An arginine sits almost at the tip of the target's last helix, its long, positively charged side chain beside a patch of leucine, isoleucine and methionine. The target is a DUF2007 domain-containing protein from Desulforamulus, possibly just one domain of it, and the binder was a nanobody. Every structure and effect described here came from a prediction model and may not reflect real binding.

The target sequence: MFCPKCKCEYREGFTVCADCKIQLVDELQEEIPQNKEYIQYVYIMSSLNPGEITFIKSILESENITYYIKGENNLYTPLTEPARVMVSKEQAELVKVLLREL

The starting nanobody: QVQLQESGGGVVGPGGSLRLACAFSGRTFFLYEMAWFRQTPGEERDFVAAINMNNGETSYGDFVEGRFTITRDNAKNTVNLQMNFLKPEDTADYYCAARHIFDDDPDDFYWGQGTQVTVSS

This is the structural model for those sequences.
């Protein structure tokens, strides 16, 4: 018997997950694909300089841009690979306008 | 506003070396692509070298043949062109150029006033 939420296995004779308080099932099934949209990210720019990355992050956060920095930890290693600024595809043109006006 | 000032030009013999510098005056130097062009009288400007300030990628005109190196100096907001094994054919006015990486018109550069390089026997 399995909890469909936490996926914990229970011995036969149990009918309810003790933690989630939902009914146990005989077999785990993949959930029906959710209508959850995945955020697509696009590349905007790179930098080898942590100060530049910090500056860009502050601009993006002030404008409520959905972003992440790919490889940010590399800036603090001897390999010196650039960090990459990735922003949501929906906001990419807005970001380019913002940064052009700096 | 962006302003560019070249320096380091001069007269040198064949096989000699020169180091050009371009001082960038403006904010957010790291958001620009920087380049060097050269021009002889009566001709169009020739591409010499470029460096992308955000990822460090470089490119060179075919005539460079590995003799020139473009570098950036983050502390001084400058871009340098080290020119080695100079030939008489390298005699020209050398111009620094800058373009914002997100400029709507990719051919729209800020230009310096140029610095003369003369390679004479």
């Amino acid at each position: 018997m399995f909890c469909p939420k936490c996926k914990c296995e229970y011995r036969e004779g149990f009918t309810v997950c003790a933690d989630c308080k939902i009914q146990l099932v005989d077999e785990l099934q993949e959930e029906i694909p959710q209508n959850k949209e995945y955020i697509q990210y696009v590349y905007i720019m790179s930098s080898l300089n942590p100060g530049e990355i910090t500056f860009i992050k502050s601009i993006l956060e002030s404008e409520n841009i959905t972003y992440y920095i790919k490889g940010e930890n590399n800036l603090y290693t001897p390999l010196t690979e650039p960090a990459r600024v990735m922003v949501s595809k929906e906001q990419a043109e807005l970001v380019k306008v913002l940064l052009r006006e700096l | 506003q962006v302003q560019l000032q070249e320096s380091g030009g001069g007269v040198v013999g064949p096989g000699g070396s020169l180091r050009l510098a371009c001082a960038f005056s403006g904010r957010t130097f790291f958001l620009y692509e920087m380049a060097w062009f050269r021009q002889t009288p009566g001709e169009e400007r020739d591409f010499v070298a470029a460096i992308n300030m955000n990822n460090g990628e470089t490119s060179y005109g075919d005539f460079v043949e590995g003799r020139f190196t473009i570098t950036r100096d983050n502390a001084k907001n400058t871009v340098n062109l080290q020119m080695n094994f100079l030939k008489p054919e390298d005699t020209a006015d050398y111009y620094c150029a800058a373009r914002h990486i997100f400029d709507d018109d990719p051919d729209d550069f800020y230009w310096g006033q140029g610095t003369q390089v003369t390679v004479s026997s």

Residues are numbered sequentially along each chain, not by an antibody scheme. That arginine, the target's Arg100, met the nanobody's CDR3 loop, while CDR1 and CDR2 lay around the target's Met45. Each mutant was built on the best design so far, the working design, and compared with it.

The first mutant changed threonine 28 to methionine in CDR1 and phenylalanine 102 to threonine in CDR3. Thr28 had rested on the target's Leu102, and Phe102 on its Ile44, Lys96 and Leu99. Predicted binding held steady, so the starting design stayed. Met28 reached the target's Phe55 as well, while Thr102 kept Lys96 and Leu99 but lost Ile44. Gains elsewhere, including binder Ile101 against target Met45, may have offset the smaller side chain.

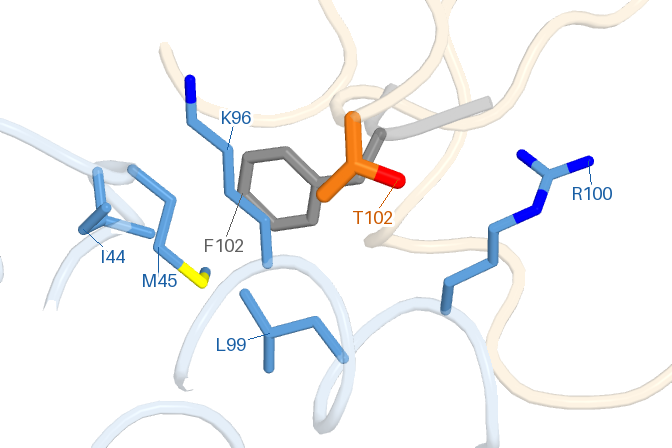
Phenylalanine 102 to threonine near target Ile44, Lys96 and Leu99, with the old side chain gray, the new one orange and the target's residues blue. Here and below, any dashes link polar atoms that lie close in one sampled model; the discussion ignores those that don't recur across predictions.

Next came leucine 31 to threonine and phenylalanine 102 to leucine. The binder's Leu31, in CDR1, had lain against the target's Met45 and Leu102, and Phe102 against Ile44 and its neighbors. The computed verdict was much worse binding. The model could not place this mutant reliably, leaving no contacts to inspect. Trimming nonpolar surface in both loops may have cost too much.

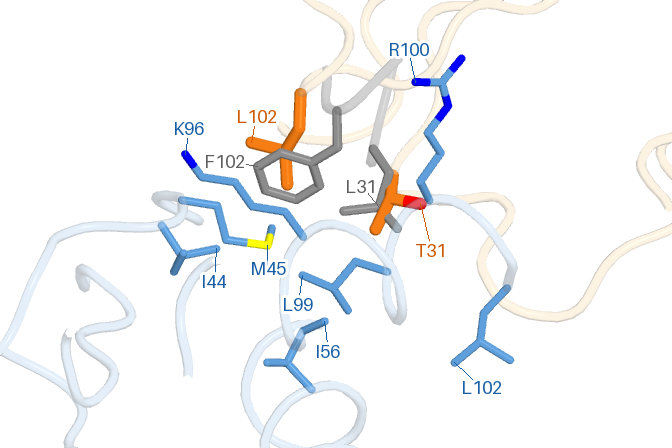
Phenylalanine 102 to leucine and leucine 31 to threonine, with target Ile44, Met45, Leu99 and Leu102.

Another mutant paired phenylalanine 102 to tyrosine with aspartate 103 to alanine, beside it in CDR3. The ring had covered the target's Ile44, Lys96 and Leu99, whereas Asp103 only grazed Arg100. After these swaps, predicted affinity was about the same, and neither was kept. Tyr102 preserved the ring's contacts and added hydrogen bonding with Ile44 and Arg100, while Ala103 had no lasting contact. Hydrogen bonds that replace bonds to water often bring little net gain.

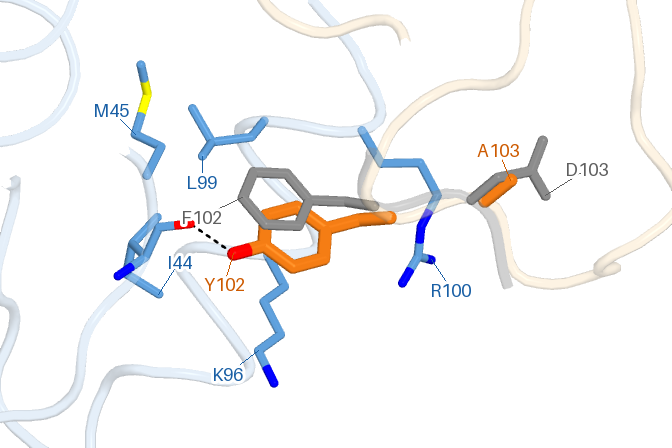
Phenylalanine 102 to tyrosine and aspartate 103 to alanine, with target Ile44, Lys96, Leu99 and Arg100.

Arginine 27 to glutamine was combined with phenylalanine 102 to tryptophan. Arg27, in CDR1, had just brushed the target's Leu102, while Phe102 sat by Ile44 and Leu99. With this pair, affinity was expected to fall. No dependable complex emerged. Tryptophan's double ring may have been too bulky for that spot, though the lost arginine could also have mattered.

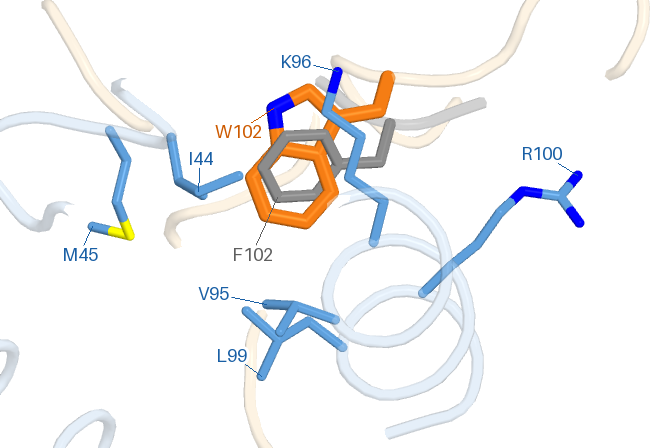
Phenylalanine 102 to tryptophan among target Ile44, Val95, Lys96 and Leu99.

Then came asparagine 54 to alanine and phenylalanine 102 to glutamate. Asn54, in CDR2, had touched the target's Met45 and Ser46 and hydrogen-bonded to the Ser46 backbone, while Phe102 covered Ile44, Lys96 and Leu99. The model predicted far looser binding, with no clear docking position. Alanine cannot make that side-chain bond, and glutamate probably put a charge on greasy surface, despite the nearby lysine.

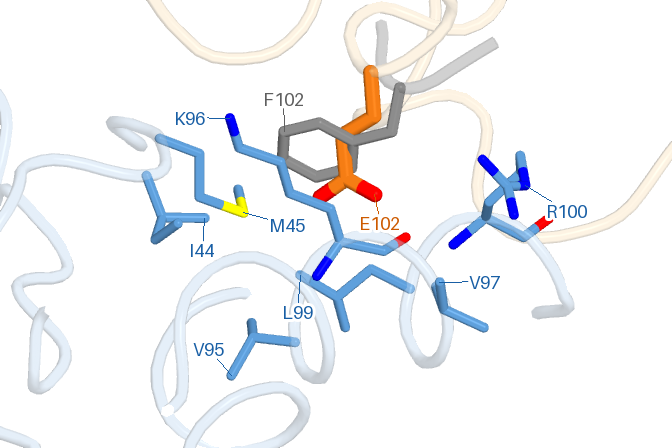
Phenylalanine 102 to glutamate, overlaid on the earlier pose with target Ile44, Lys96 and Leu99.

The following mutant carried phenylalanine 30 to arginine and phenylalanine 102 to valine. Phe30, in CDR1, had nestled among the target's Met45, Glu52, Phe55 and Ile56, and Phe102 had leaned on Ile44 and Leu99. Binding dropped sharply, per the model, and the arrangement became uncertain. Arginine could in principle pair with Glu52, but its long, charged side chain may have fitted poorly, and both rings were gone at once.

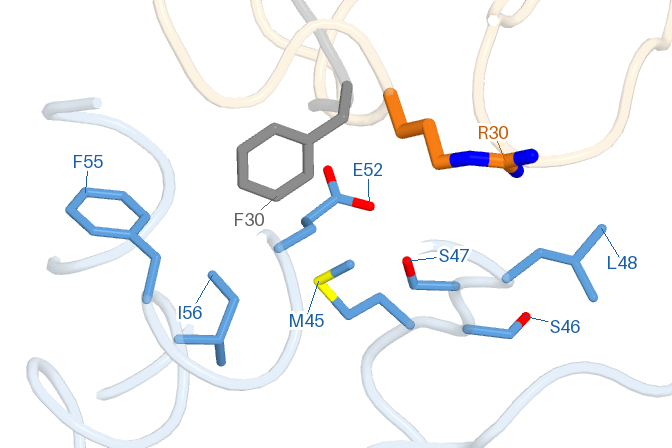
Phenylalanine 30 to arginine near target Met45, Glu52, Phe55 and Ile56.

The same rings, one by the target's Phe55 and the other by its Leu99, were next changed as phenylalanine 30 to tyrosine and phenylalanine 102 to glutamate. Predicted binding deteriorated badly, with no trustworthy structure. Tyrosine adds only a hydroxyl, so the charged glutamate was the likelier culprit, although neither swap was tested alone.

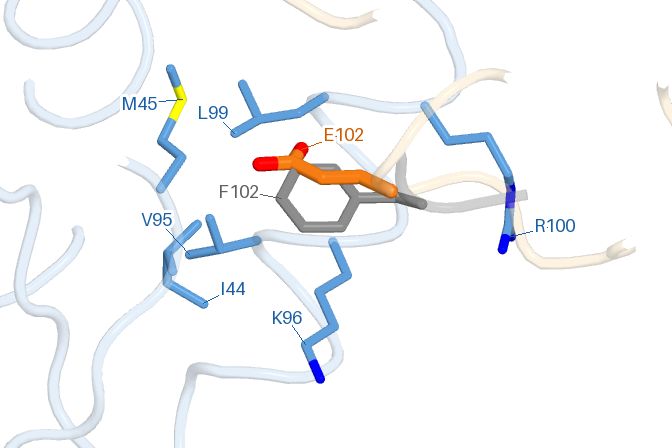
Phenylalanine 102 to glutamate, superimposed on the earlier pose beside target Ile44, Val95, Lys96 and Leu99.

Leucine 31 to glutamine then accompanied phenylalanine 102 to glutamate. The old side chains had touched the target's Met45 and Leu102, and its Ile44, Lys96 and Leu99, respectively. The modelled verdict was much weaker binding, without a settled pose. Both swaps offered polar groups to mostly nonpolar partners, which would probably repay little of the cost of shedding water.

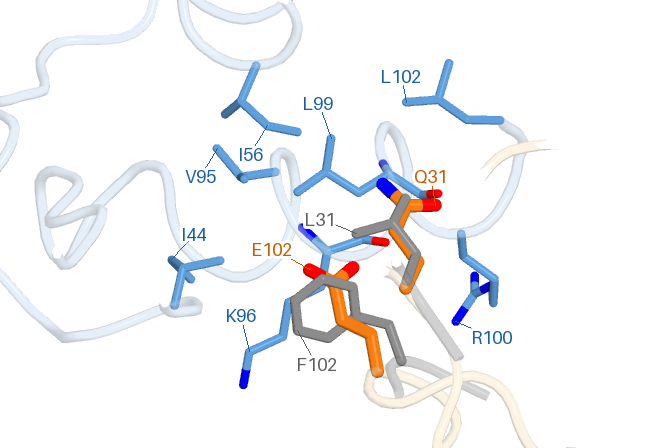
Phenylalanine 102 to glutamate and leucine 31 to glutamine, overlaid on the earlier pose with target Ile44, Ile56, Leu99 and Leu102.

In CDR3, aspartate 103 to alanine was joined by aspartate 104 to glutamate. Asp103 had skimmed the target's Arg100, and Asp104 had formed a salt bridge with it. Afterward, predicted affinity was higher, and this became the working design. Glu104 kept the salt bridge and also lay against the arginine, plausibly thanks to its extra methylene. Ala103 still only skimmed it, and binder Asn54 lost its hydrogen bond to target Ser46. The alanine had earlier been part of a neutral pair, which points toward the glutamate without isolating it.

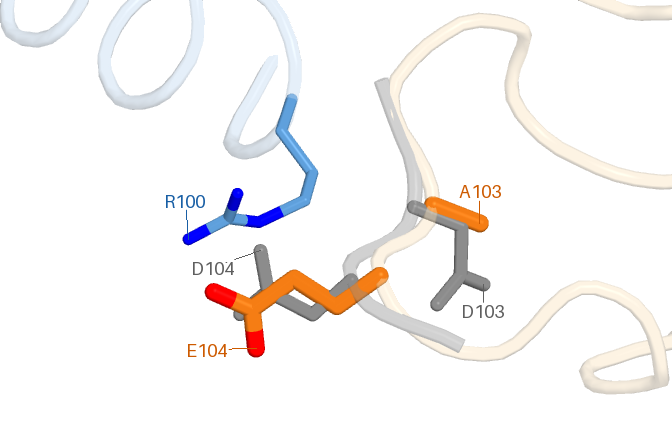
Aspartate 104 to glutamate and aspartate 103 to alanine beside target Arg100.

On that background came phenylalanine 30 to glutamate and asparagine 54 to tyrosine. Phe30 had touched the target's Met45, Glu52, Phe55 and Ile56, and Asn54 its Met45 and Ser46. With these swaps, affinity was expected to fall steeply. The model found no convincing placement. The new glutamate may have been repelled by Glu52, and the tyrosine may have crowded the target's strand.

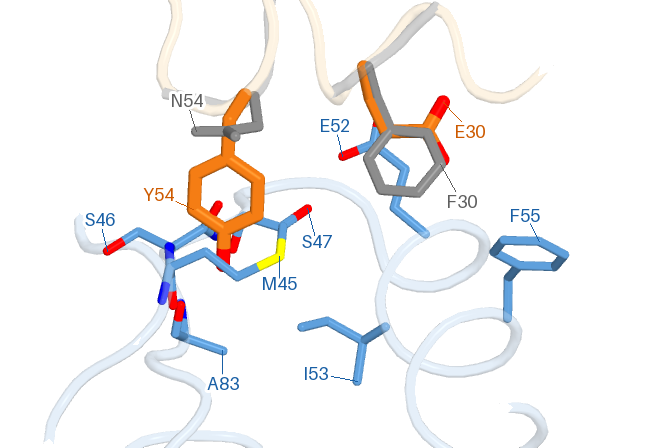
Asparagine 54 to tyrosine and phenylalanine 30 to glutamate, laid onto the earlier pose with target Met45, Ser46, Glu52 and Phe55.

Asparagine 52 to aspartate and asparagine 55 to aspartate altered CDR2 residues that had no regular contact with the target. The pair produced equivalent predicted binding and was not carried forward. Neither aspartate engaged the target, probably why the added charge mattered little, although binder Tyr32 gained a hydrogen bond to the backbone of target Leu102.

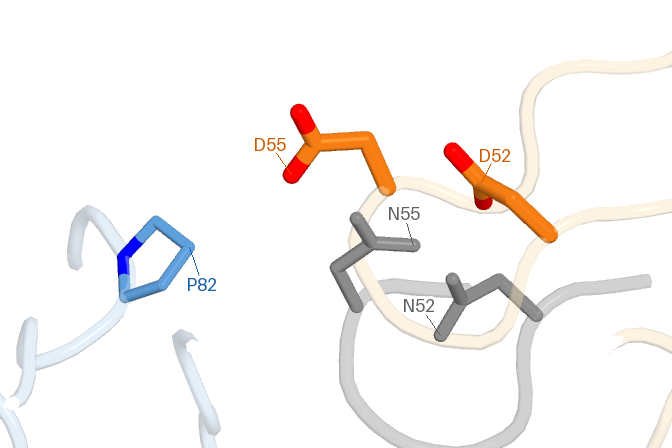
Asparagine 55 to aspartate and asparagine 52 to aspartate, with target Pro82.

Threonine 28 to valine was tried with phenylalanine 102 to tryptophan. In the working design, Thr28 touched the target's Phe55 and Leu102, and Phe102 its Ile44, Lys96 and Leu99. Binding fell a long way, per the model, and no reliable complex formed. Valine is nearly threonine's shape, so suspicion again rested on the bulky tryptophan.

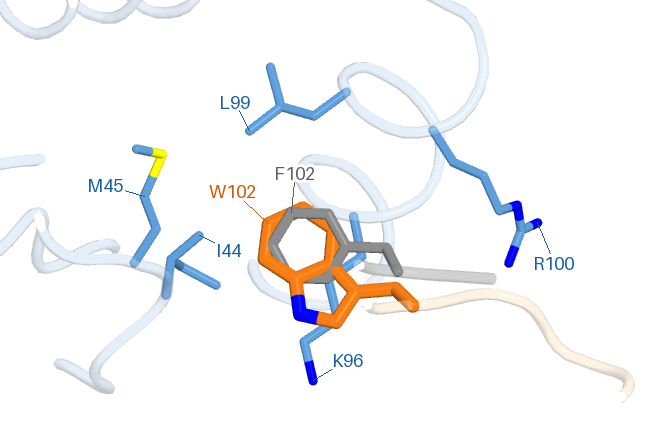
Phenylalanine 102 to tryptophan alongside target Ile44, Met45, Lys96 and Leu99.

Methionine 53 to leucine, in CDR2, came with isoleucine 101 to proline, in CDR3. Met53 had no consistent target contact, and Ile101 only brushed the target's Met45. Predicted binding deteriorated severely, leaving the pose unresolved. Such slight contacts did not explain it. Proline restricts the backbone and may have distorted the loop between the binder's His100 and Phe102.

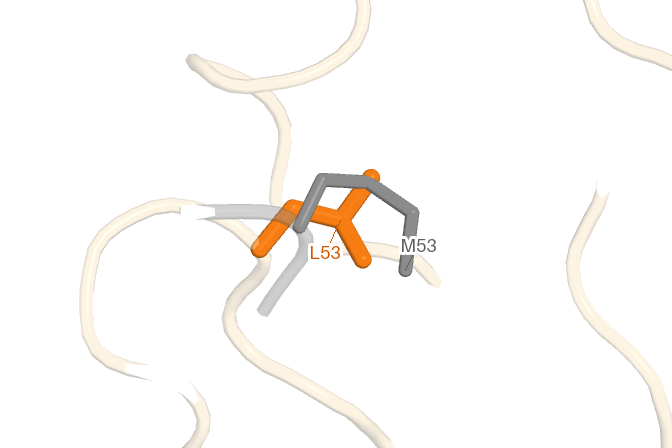
Methionine 53 to leucine, with no target residue close enough to draw.

The next mutant held phenylalanine 30 to aspartate and phenylalanine 102 to leucine, replacing the rings that met the target's Glu52 and Phe55 and its Ile44 and Leu99. The computed verdict was far poorer binding, with no credible docking. Like glutamate before it, aspartate would have brought negative charge close to Glu52, though the leucine may have shared the blame.

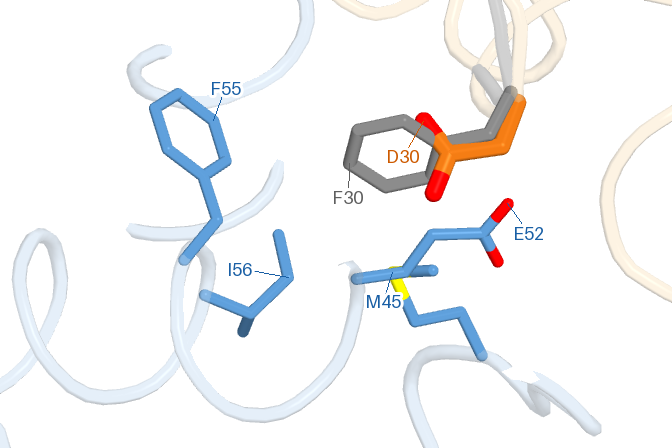
Phenylalanine 30 to aspartate, overlaid on the earlier pose with target Met45, Glu52, Phe55 and Ile56.

Threonine 28 to valine returned alongside asparagine 52 to aspartate. Thr28 had lain against the target's Phe55 and Leu102, while Asn52 made no steady contact. After the swaps, predicted affinity was higher, and both entered the working design. Val28 kept the same partners, and trading a hydroxyl for a methyl plausibly suited them. Asp52 stayed off the target. Elsewhere, the binder's Arg27 settled against Leu102, its Ile101 against Met45, and its Asn74 hydrogen-bonded to the target's Glu52, so a small shift in fit may also have helped.

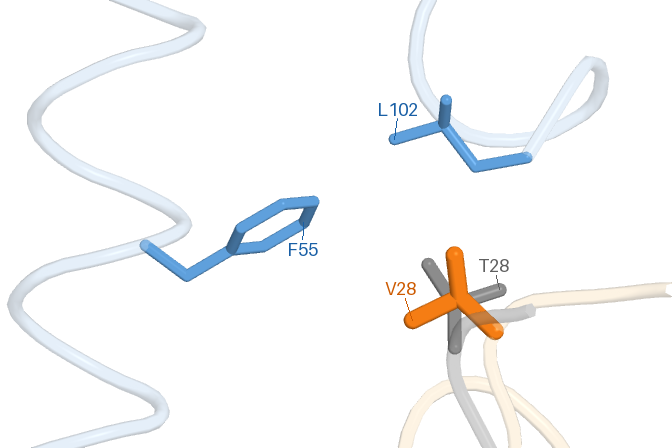
Threonine 28 to valine beside target Phe55 and Leu102.

Phenylalanine 30 to serine was then paired with methionine 53 to alanine. Phe30 had sat among the target's Met45, Glu52, Phe55 and Ile56, and Met53 by now grazed Met45 and Ser46. Affinity was expected to rise, and this became the working design. Ser30 hydrogen-bonded to the target's Ser47 and Glu52, while Ala53 made no lasting contact.

The neighbors adjusted too. The binder's Val28 and the backbone of Phe29 engaged target Glu52, and Leu31 reached Leu99, while the binder's Asn54, Asn74 and Ile101 lost contacts with Ser46, Glu52 and Met45, respectively. The smaller side chains may together have let CDR1 settle closer, with uncharged serine suiting the polar edge of the site.

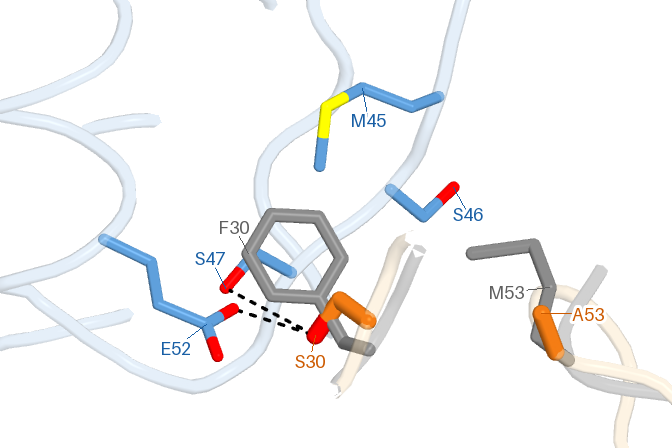
Phenylalanine 30 to serine and methionine 53 to alanine, with the old binder laid onto the new pose near target Met45, Ser46, Ser47 and Glu52.

Histidine 100 to phenylalanine came with phenylalanine 102 to arginine. The binder's His100 had hydrogen-bonded to the backbone of target Leu99 and leaned on Arg100, while Phe102 covered Ile44, Lys96 and Leu99 and bonded to Arg100 through the backbone. The model predicted much looser binding and could not settle on a complex. Phenylalanine cannot make histidine's side-chain hydrogen bond, and the new arginine probably faced repulsion from Lys96 and Arg100.

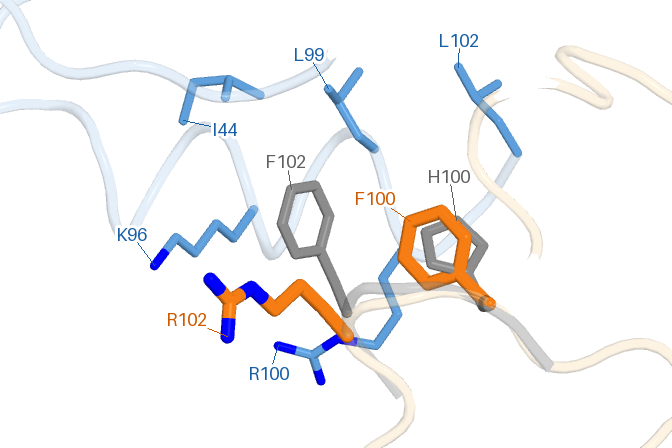
Phenylalanine 102 to arginine and histidine 100 to phenylalanine, overlaid on the earlier pose with target Lys96, Leu99 and Arg100.

The best design overall therefore carried Val28, Ser30, Asp52, Ala53, Ala103 and Glu104. It was predicted to bind far better than the start, with a confidently modelled interface.

Its sequence: QVQLQESGGGVVGPGGSLRLACAFSGRVFSLYEMAWFRQTPGEERDFVAAIDANNGETSYGDFVEGRFTITRDNAKNTVNLQMNFLKPEDTADYYCAARHIFAEDPDDFYWGQGTQVTVSS

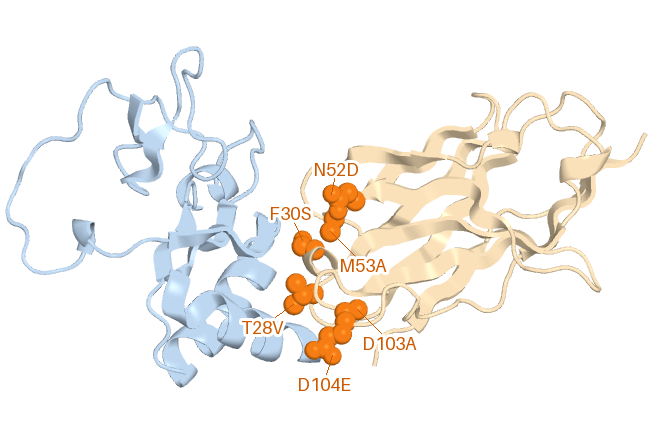
The final complex, with the target pale blue, the binder pale orange and side chains that differ from the start as orange spheres.

For this target, the predictions favored a CDR1 with nonpolar valine at 28 and leucine at 31, covering the target's Phe55, Met45, Leu99 and Leu102. Between them, a small, uncharged serine at 30 hydrogen-bonded to the target's Ser47 and Glu52. The binder's Tyr32 and Asn54 added hydrogen bonds to the target's Leu102 backbone and Tyr43. In CDR3, the predictions favored histidine at 100 for the Leu99 backbone, phenylalanine at 102 over Ile44, Lys96 and Leu99, and glutamate at 104 against Arg100. Tyrosine and threonine at 102 were tolerated in their pairings.

The predictions disfavored mutants with charge at binder positions 30 or 102, tryptophan, leucine or valine at 102, polar residues at 31, or proline at 101. Because every swap came with a partner, these are warnings drawn from pairs, not verdicts on single residues.